User: I'd like to start with an arginine. The target is a LytR/AlgR family response regulator transcription factor from Alteromonadales, perhaps only one domain of it, and a nanobody approaches one of its loop arginines with an aspartate. Target sequence: MREVELKTITLKGDNKNDEINAAPHHILFIKSSDNYCEITIQEGASTSRKLLRVSLSGLLKQLPEKTIILRCHRSYAVNLQNIQHYSGNAGGLQLSLHTIDIKIPVSRSYVKVIKDALSLIPKSC
The starting nanobody, 114 residues long: QVQLQESGGGLVQAGGSLRLSCAASGSISSTDPMGWYRQAPGKQREFVAISYGWLLLYAGSVKGRFTISRDNAKNTVYLQMNSLEPEDTAVYYCNVLVDDNEYWGQGTQVTVSA

Modelled complex:
Amino acid sequence: MREVELKTITLKGDNKNDEINAAPHHILFIKSSDNYCEITIQEGASTSRKLLRVSLSGLLKQLPEKTIILRCHRSYAVNLQNIQHYSGNAGGLQLSLHTIDIKIPVSRSYVKVIKDALSLIPKSC
Amino acid sequence: QVQLQESGGGLVQAGGSLRLSCAASGSISSTDPMGWYRQAPGKQREFVAISYGWLLLYAGSVKGRFTISRDNAKNTVYLQMNSLEPEDTAVYYCNVLVDDNEYWGQGTQVTVSA
């Protein structure tokens, strides 16, 4: 059984000086907008948001294999280990997180793959 | 644009094996979900197996018998199907999701005779 260790990694944007540090298992979700990503990170009782000029796909490629942060929408990726429950239907879902009161959309195309991933209960965090 | 081409289907006796391949043209990432669905006559298309980031996901009915693998350098996903049963008879479709766009192959027929 594996436990995701708290390790800060460097995530890099498209520009030479564009980088941030984050512990991957503290990432709650990522929202992309135009040409940048907003990364929401759990820090104790509060959250922080960090910006990186990079595509969502480009950012996700940098994450360690053991993180369960997956695209669920054109503009969103979510940490499946932090999902409390979901609502919706085959046309789209709304995911609820354990630690913050924000709903994360799952687009129609991703509903099936996200439901399948959630049904395979993640091991310990 | 992504185009998918399946191969490897055919007729096989129960207990036999087949290996399906699906090559994608175009730019896809190892984090894009890519895998297999199937549709038997008169039934809805159902999930078989998918490579989704580092996760390998399987339908319960095929777990332990089917193995999905992925060659990112070739943009190709494989489905090794062992211990085939007549109930596995279906058209098998390759699928990938890229930037909220869903792409499907034309399908390859797998027929398992008793």
């Amino acid at each position: 059984m594996r436990e995701v260790e708290l390790k800060t990694i460097t995530l890099k944007g498209d520009n030479k000086n564009d980088e941030i540090n984050a512990a991957p298992h503290h990432i709650l979700f990522i929202k992309s907008s135009d040409n940048y990503c907003e990364i929401t990170i759990q820090e104790g009782a509060s959250t922080s948001r960090k910006l990186l000029r990079v595509s969502l796909s480009g950012l996700l490629k940098q994450l360690p294999e053991k993180t369960i942060i997956l695209r669920c929408h054109r503009s969103y990726a979510v940490n499946l280990q932090n999902i409390q429950h979901y609502s919706g239907n085959a046309g789209g879902l709304q995911l609820s997180l354990h630690t913050i009161d924000i709903k994360i959309p799952v687009s129609r195309s991703y509903v099936k793959v996200i439901k399948d991933a959630l049904s395979l209960i993640p091991k310990s965090c | 644009q992504v185009q998918l081409q399946e191969s490897g289907g055919g007729l096989v006796q129960a207990g036999g094996s087949l290996r399906l391949s699906c090559a994608a043209s175009g730019s896809i990432s190892s984090t894009d979900p890519m895998g297999w669905y199937r549709q038997a006559p008169g039934k809805q298309r159902e999930f078989v197996a998918i490579s989704y980031g580092w996760l390998l996901l399987y339908a319960g009915s095929v777990k332990g018998r089917f193995t999905i693998s992925r060659d990112n350098a070739k943009n190709t996903v494989y489905l090794q199907m062992n211990s085939l049963e007549p109930e596995d008879t279906a058209v098998y479709y390759c699928n990938v999701l890229v930037d909220d766009n869903e792409y499907w192959g034309q399908g390859t027929q797998v027929t398992v005779s008793a």
Numbering simply runs along each chain as shown, so the arginine is the target's R74 and the aspartate is the binder's D100. What surrounds that pair?

Reply: D100 sits in CDR3. It lies against R74, its side chain hydrogen-bonds S107, and its backbone hydrogen-bonds S109. Beyond that polar corner the target turns greasy, along a helix carrying Y110, V113, I114, A117 and L120. The binder's L97 (CDR3), P33 (CDR1), and I50, Y52 and L57 (all CDR2) rest along it. W54, also in CDR2, reaches a loop at E65 and K66, while T31 in CDR1 meets L60. The structures and the binding outcomes we'll discuss all come from a structure prediction model, not from measurements.

User: Trial 1 makes two edits, S29R + Y52G. S29 is in CDR1 and only grazes the target's K61. Y52 rests on L70, V113 and I114, and its side chain hydrogen-bonds the backbone of R71. What happens?

Reply: Predicted binding is greatly reduced, so the parent sequence stays as it was. The model finds no pose it trusts, which leaves no new contacts to read. Glycine has no side chain to replace the tyrosine's ring, and arginine brings a positive charge near K61, itself positive. Either could plausibly hurt, and this trial can't separate them.

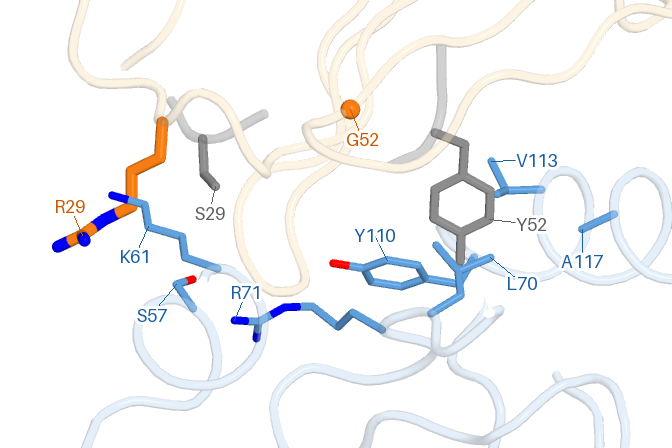
Close-up of S29R and Y52G, with the old side chains gray, the new ones orange, and target residues including K61, L70, R71 and V113 blue. Throughout, dashed lines are the polar contacts of just the one model drawn; the description keeps to bonds found in a majority of the models.

User: Trial 2 takes position 52 by itself, with Y52K. The tyrosine's contacts are the ones you just described. Could a long, flexible lysine stand in?

Reply: It is expected to hurt, and badly. The parent sequence is kept, and again the model can't settle on a way for the two proteins to meet. This time the edit is alone, so the loss belongs to position 52. A likely reason is that lysine puts a charge where an aromatic ring lay against L70, V113 and I114.

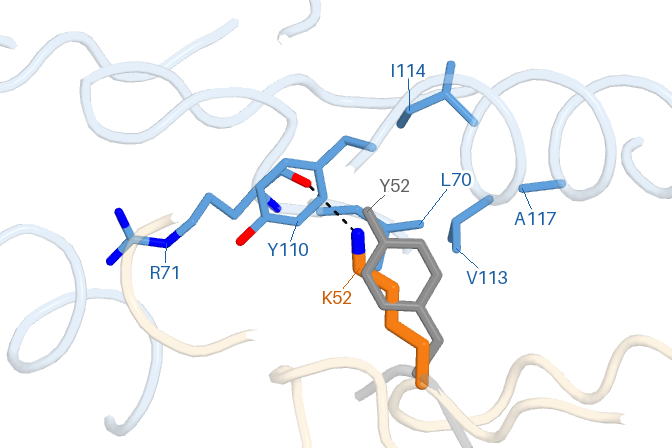
Close-up of Y52K beside the target's L70, R71, V113 and I114.

User: Trial 3 pairs D32S in CDR1 with E102Q in CDR3. D32 has no steady contact with the target, and E102 only brushes S109. Both edits remove a negative charge. Does that matter?

Reply: Predicted binding is greatly reduced, and the parent sequence doesn't change. No reliable pose comes out, so the contacts don't explain why two such peripheral residues should matter this much. Nor can the loss be assigned to one edit or the other.

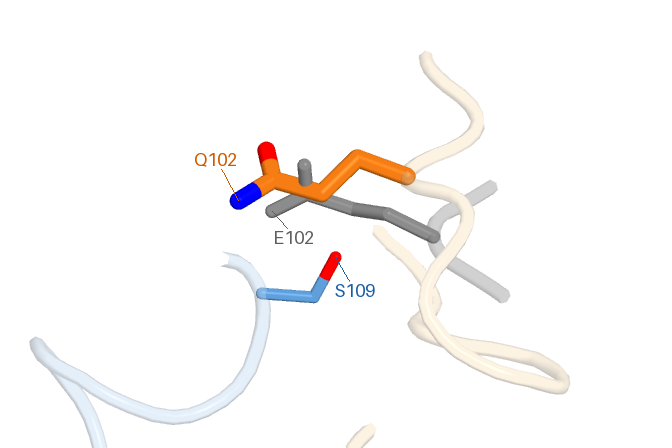
Close-up of E102Q near the target's S109.

User: Trial 4 is N101D, next door to D100 in CDR3. N101 makes no steady contact with the target. What does a new negative charge do there?

Reply: Predicted binding is essentially unchanged, and the edit is not carried forward. D101 now just reaches S109, a marginal contact. The position probably sits too far out for its charge to count for much.

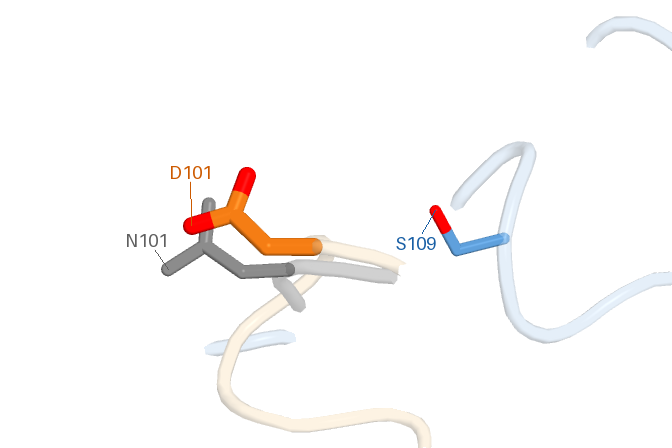
Close-up of N101D near the target's S109.

User: Trial 5 combines I50V in CDR2 with D100H in CDR3. I50 rests on V113, and D100 has the contacts with R74, S107 and S109 that we began with. How does the pair do?

Reply: Worse: predicted binding is reduced, and the parent sequence stands. The model offers no dependable pose for it. Histidine gives up the aspartate's full negative charge beside R74, which may contribute, but I50V changes at the same time and the two effects can't be told apart.

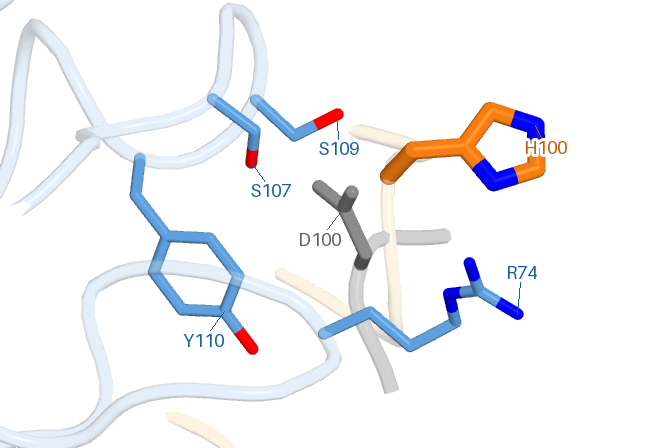
Close-up of D100H beside the target's R74, S107, S109 and Y110.

User: Trial 6 is L57Y + E102T. L57, in CDR2, nestles against A117 and L120 near the end of the helix, and E102 still only brushes S109. Would a larger aromatic side chain do more on that greasy patch?

Reply: The pair is expected to hurt, so neither edit is kept. With no trustworthy pose, we can't see where the tyrosine would go. It may be too bulky or too polar for a spot that leucine fills, though E102T could share the blame.

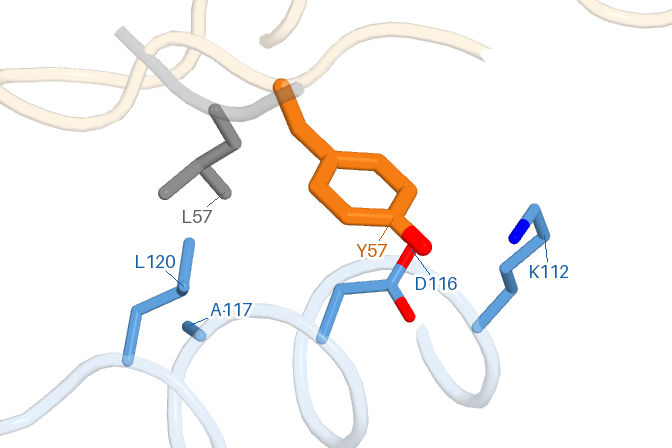
Close-up of L57Y beside the target's K112, D116, A117 and L120.

User: Trial 7 turns to L97 in CDR3, which lies on S109 and Y110. The edit is L97S, alone. Since S109 is itself polar, might serine suit it?

Reply: Predicted binding is reduced, and the parent sequence keeps its leucine. The pose is again too uncertain to read. Serine is small and polar, so it probably loses the greasy contact that leucine makes with Y110.

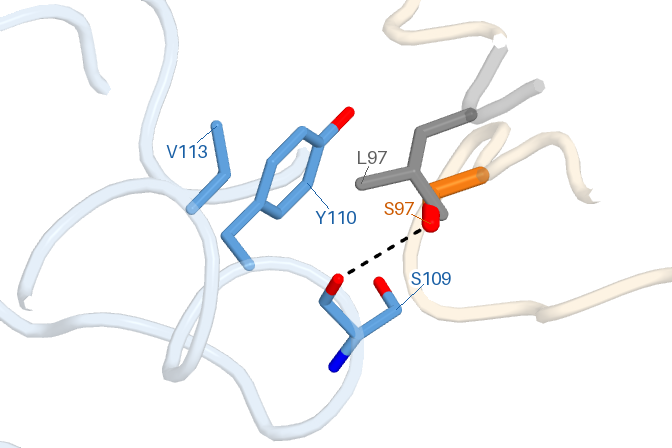
Close-up of L97S beside the target's S109, Y110 and V113.

User: Trial 8 stays at that position with L97I. Leucine and isoleucine have the same atoms, differently branched. Is there any difference to see?

Reply: A large one. Predicted binding is greatly improved, and L97I joins the parent sequence. I97 keeps S109 and Y110 and adds V113, while T31 picks up K61. The likely reason is that isoleucine's branching, closer to the backbone, spreads its greasy surface over more of the helix.

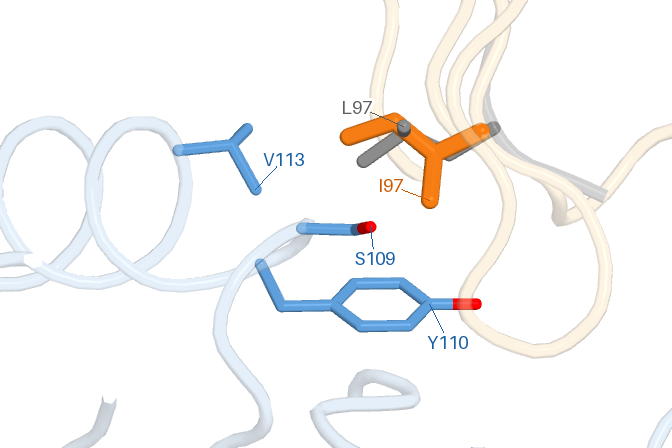
Close-up of L97I beside the target's S109, Y110 and V113.

User: With I97 in place, trial 9 is W54L in CDR2. In this parent sequence, W54 covers E65, K66, T67 and I68 of the target. Can a smaller greasy residue do the same job?

Reply: Not according to the model: predicted binding is reduced, and W54 stays. L54 still touches E65, K66 and T67 but loses I68. D100 gains a hydrogen bond to S109 and contact with Y110, yet that doesn't make up for it. Leucine probably offers too little surface to cover this loop as tryptophan does.

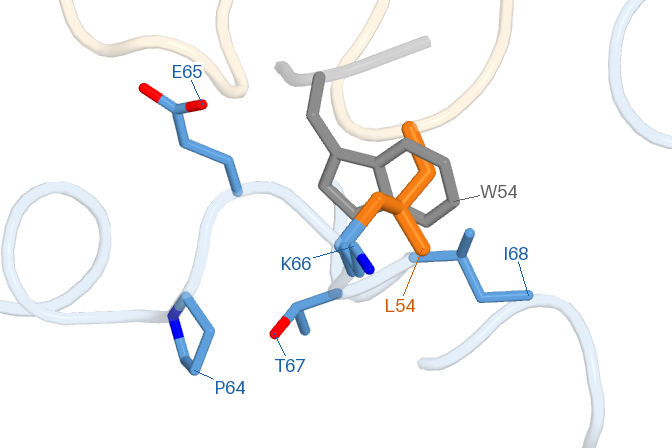
Close-up of W54L beside the target's P64, E65, K66, T67 and I68.

User: Trial 10 joins G53H in CDR2 to E102Q in CDR3. G53 just reaches L70, and E102 just reaches S109. What does a side chain at 53 find?

Reply: Very little. H53 makes only light contact with L60, K61 and L63, and Q102 touches S109 as lightly as the glutamate did. Predicted binding is reduced, and the parent sequence is unaltered. L55 gains L70, but Y52 loses I114. That lost greasy contact may be part of the cost, though the two edits remain unseparated.

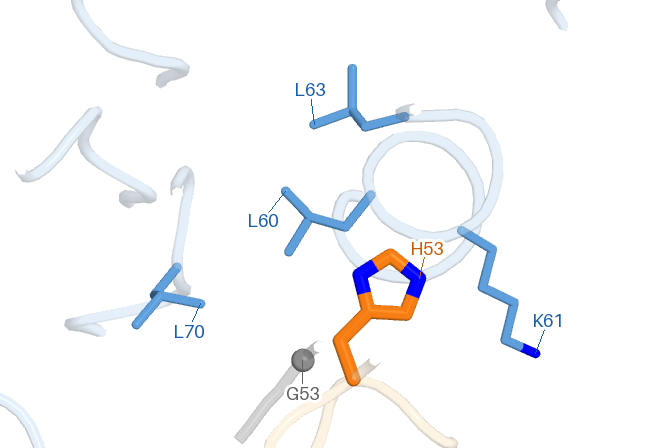
Close-up of G53H beside the target's L60, K61, L63 and L70.

User: Trial 11 is L57I + D99N. L57 now touches D116, A117 and L120, while D99, in CDR3, forms a salt bridge with R71. Does giving up that charge cost anything?

Reply: The pair is expected to help. Predicted binding is improved, and both edits enter the parent sequence. I57 keeps all three of leucine's contacts. N99 swaps the salt bridge for a hydrogen bond to R71, and its backbone now bonds R74 and Y110. F47 gains K112 and L55 gains A117, while T31 loses K61 and I50 loses V113. The new hydrogen bonds may outweigh the lost charge pairing, but the gain belongs to the pair.

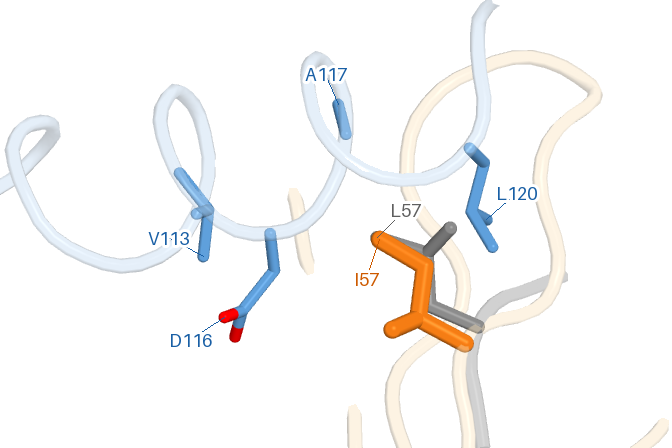
Close-up of L57I beside the target's V113, D116, A117 and L120.

User: Trial 12 is S30G, in CDR1. S30 only grazes K61. Is its side chain needed?

Reply: It seems so, since predicted binding is reduced and the serine is retained. G30 makes no steady contact, and the changes spread. T31 loses L60, W54 loses its side chain's hydrogen bond to the backbone of P64, and N99 loses its backbone bond to Y110. D100 gains S109 and Y110, and W54 gains I68. Glycine is more flexible than serine, so CDR1 may be held less firmly.

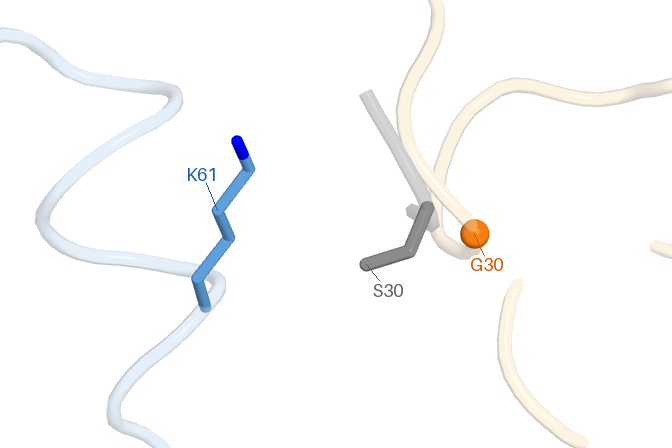
Close-up of S30G near the target's K61.

User: Trial 13 is T31V + D100G. T31 lies on L60. In the current parent sequence D100 does even more than at the start: it forms a salt bridge with R74, hydrogen-bonds that residue's backbone and S107, and bonds S109 through its own backbone. What remains with glycine?

Reply: Only the backbone's share, which now reaches S109 and Y110. V31 does well by itself, touching S57, L60 and K61, yet predicted binding is greatly reduced and the parent sequence holds. Y52 also loses A117. Losing the acid that pairs with R74 is the likeliest cause, although the trial doesn't isolate it.

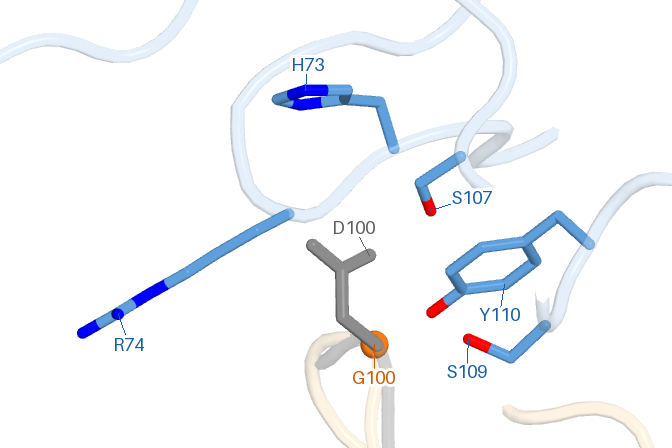
Close-up of D100G beside the target's H73, R74, S107, S109 and Y110.

User: Trial 14 brings back S30G, now with I57M. I57 sits on D116, A117 and L120, and S30 still just grazes K61. Could methionine's longer chain help?

Reply: No help appears: predicted binding is reduced, and the parent sequence stays put. M57 holds the same three residues, but T31 again loses L60, and W54 loses T67 and its bond to the backbone of P64. S30G was already expected to hurt alone, so it may account for the drop. What methionine contributes stays unknown.

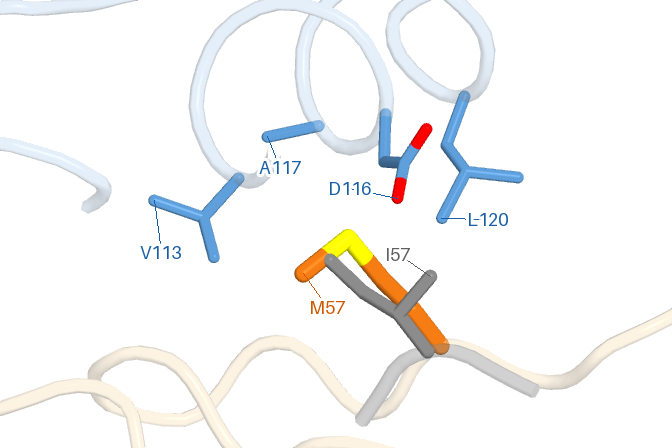
Close-up of I57M beside the target's V113, D116, A117 and L120.

User: Trial 15 changes two CDR3 residues, I97F + D100E. I97 covers S109, Y110 and V113, and D100 has its full set of bonds around R74 and S107. Glutamate keeps the charge, and phenylalanine stays greasy. Is that enough?

Reply: Predicted binding is greatly reduced, so both originals remain. No pose is firm enough to show what either new residue touches. Each is larger than the one it replaces, so crowding is a fair guess, but the trial can't say which edit does the harm.

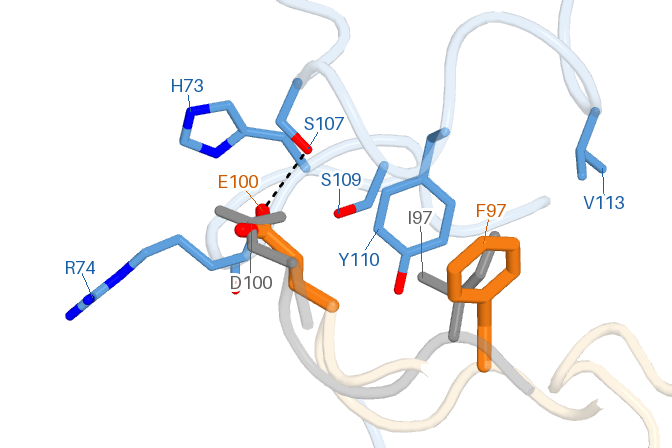
Close-up of I97F and D100E beside the target's R74, S107, S109, Y110 and V113.

User: Trial 16 returns to position 52 with Y52D. Y52 now touches L70, V113, I114 and A117 and hydrogen-bonds the backbone of R71. With an arginine so near, might an acid find a partner?

Reply: The model sees no such rescue. The edit is expected to hurt severely, the tyrosine stays, and the predicted pose is lost. Like lysine, aspartate puts a charge among greasy neighbors and has no ring to cover them, which probably outweighs any attraction to R71.

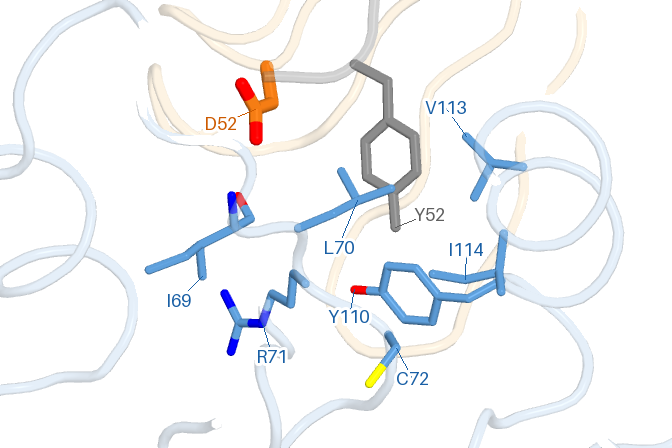
Close-up of Y52D beside the target's L70, R71, V113 and I114.

User: Trial 17 is I57V, alone. It trims one carbon from a residue that touches D116, A117 and L120. Does so little matter?

Reply: Yes, predicted binding is reduced, and I57 is kept. V57 still meets D116 and L120 but no longer A117. The shorter side chain probably leaves that part of the helix less well covered.

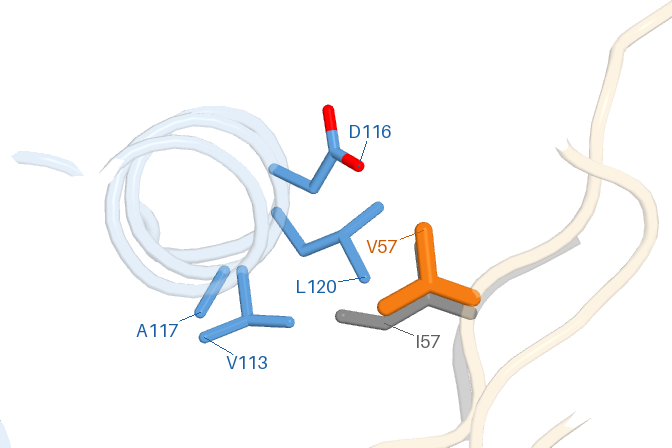
Close-up of I57V beside the target's V113, D116, A117 and L120.

User: Trial 18 is S29D + G53I. S29 only grazes S57 and K61, and G53 only grazes L70. An acid facing K61 sounds sensible. What do the predictions say?

Reply: The aspartate does form a salt bridge with K61, and T31 and I50 gain contacts too. Even so, predicted binding is greatly reduced, and the parent sequence is unchanged. I53 finds no steady contact, Y52 loses I114 and A117, and N99 loses its backbone bond to Y110. The weakened hold of Y52 on the greasy helix may matter more than the new charge pair, but which edit causes it is unclear.

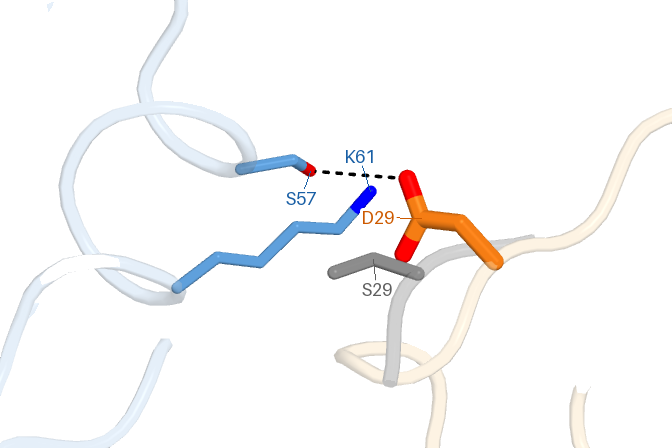
Close-up of S29D beside the target's S57 and K61.

User: Trial 19 puts in two prolines, L55P + D100P. L55, in CDR2, touches I68 and A117, and D100 has its bonds to R74, S107 and S109. What follows?

Reply: The whole binder shifts on the target, and predicted binding is greatly reduced, so neither proline is adopted. P55 touches L70 instead, and P100 has only a light contact with S109. P33 loses V113 and Y52 loses I114. Proline is rigid and can't offer the aspartate's charge, so either edit could be responsible.

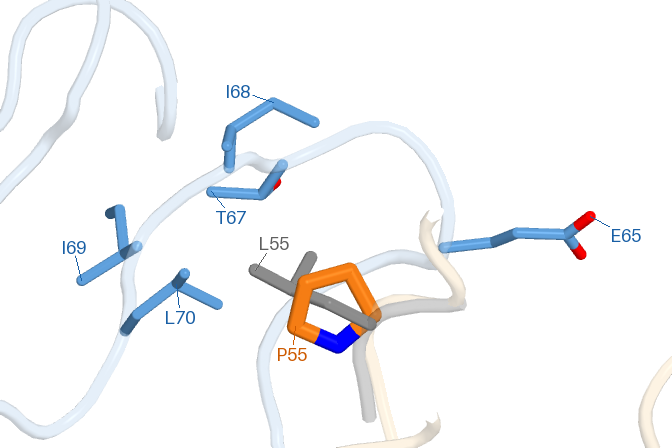
Close-up of L55P beside the target's E65, T67, I68 and L70, with the old binder laid onto the new pose.

User: Where does that leave the sequence?

Reply: The best design is the parent sequence from trial 11, which carries L97I, L57I and D99N. Its predicted binding is greatly improved over the start, and the model is confident in its interface. Final sequence: QVQLQESGGGLVQAGGSLRLSCAASGSISSTDPMGWYRQAPGKQREFVAISYGWLLIYAGSVKGRFTISRDNAKNTVYLQMNSLEPEDTAVYYCNVIVNDNEYWGQGTQVTVSA

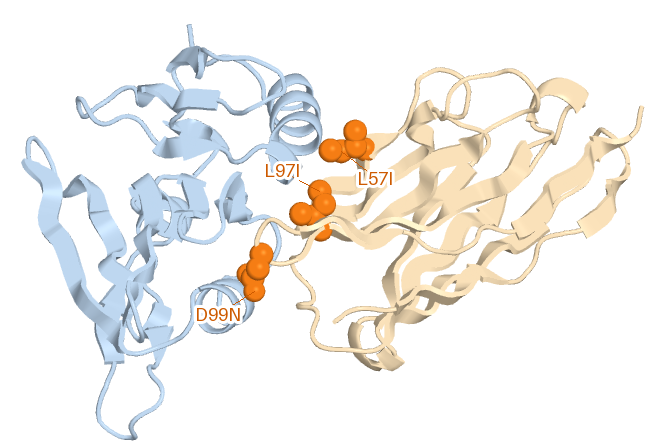
The whole final complex, with the target pale blue, the binder pale orange, and the side chains that differ from the start shown as orange spheres.

User: So what does this target want from a binder?

Reply: The predictions favor a greasy, well-fitted surface along the helix from Y110 to L120, with polar and charged partners at its edge. At 52 they favor tyrosine: lysine and aspartate each fail alone, and glycine fails alongside another edit. At 97 they favor isoleucine over leucine, and leucine over serine; phenylalanine was tried only with D100E. Isoleucine also suits 57, where valine alone is worse. Its advantage over leucine there arrived together with D99N, so that credit is shared.

At the polar edge, they favor an aspartate at 100 facing R74 and S107. Histidine, glycine, glutamate and proline all accompany losses there, though always with a second edit. Asparagine at 99 can hydrogen-bond R71. At 54, tryptophan covers the loop from P64 to T67 better than leucine does, and S30 is worth keeping even though it hardly meets the target.

The things to avoid are a charge at 52, a small polar residue at 97, and glycine at 30. Prolines at 55 and 100 look risky, as do the tested changes at 29 and 53, but those came only in pairs. Position 101 appears tolerant. A new contact, even a salt bridge, is no guarantee of better predicted binding if the greasy core loosens. Whether any of these designs truly binds is still unknown.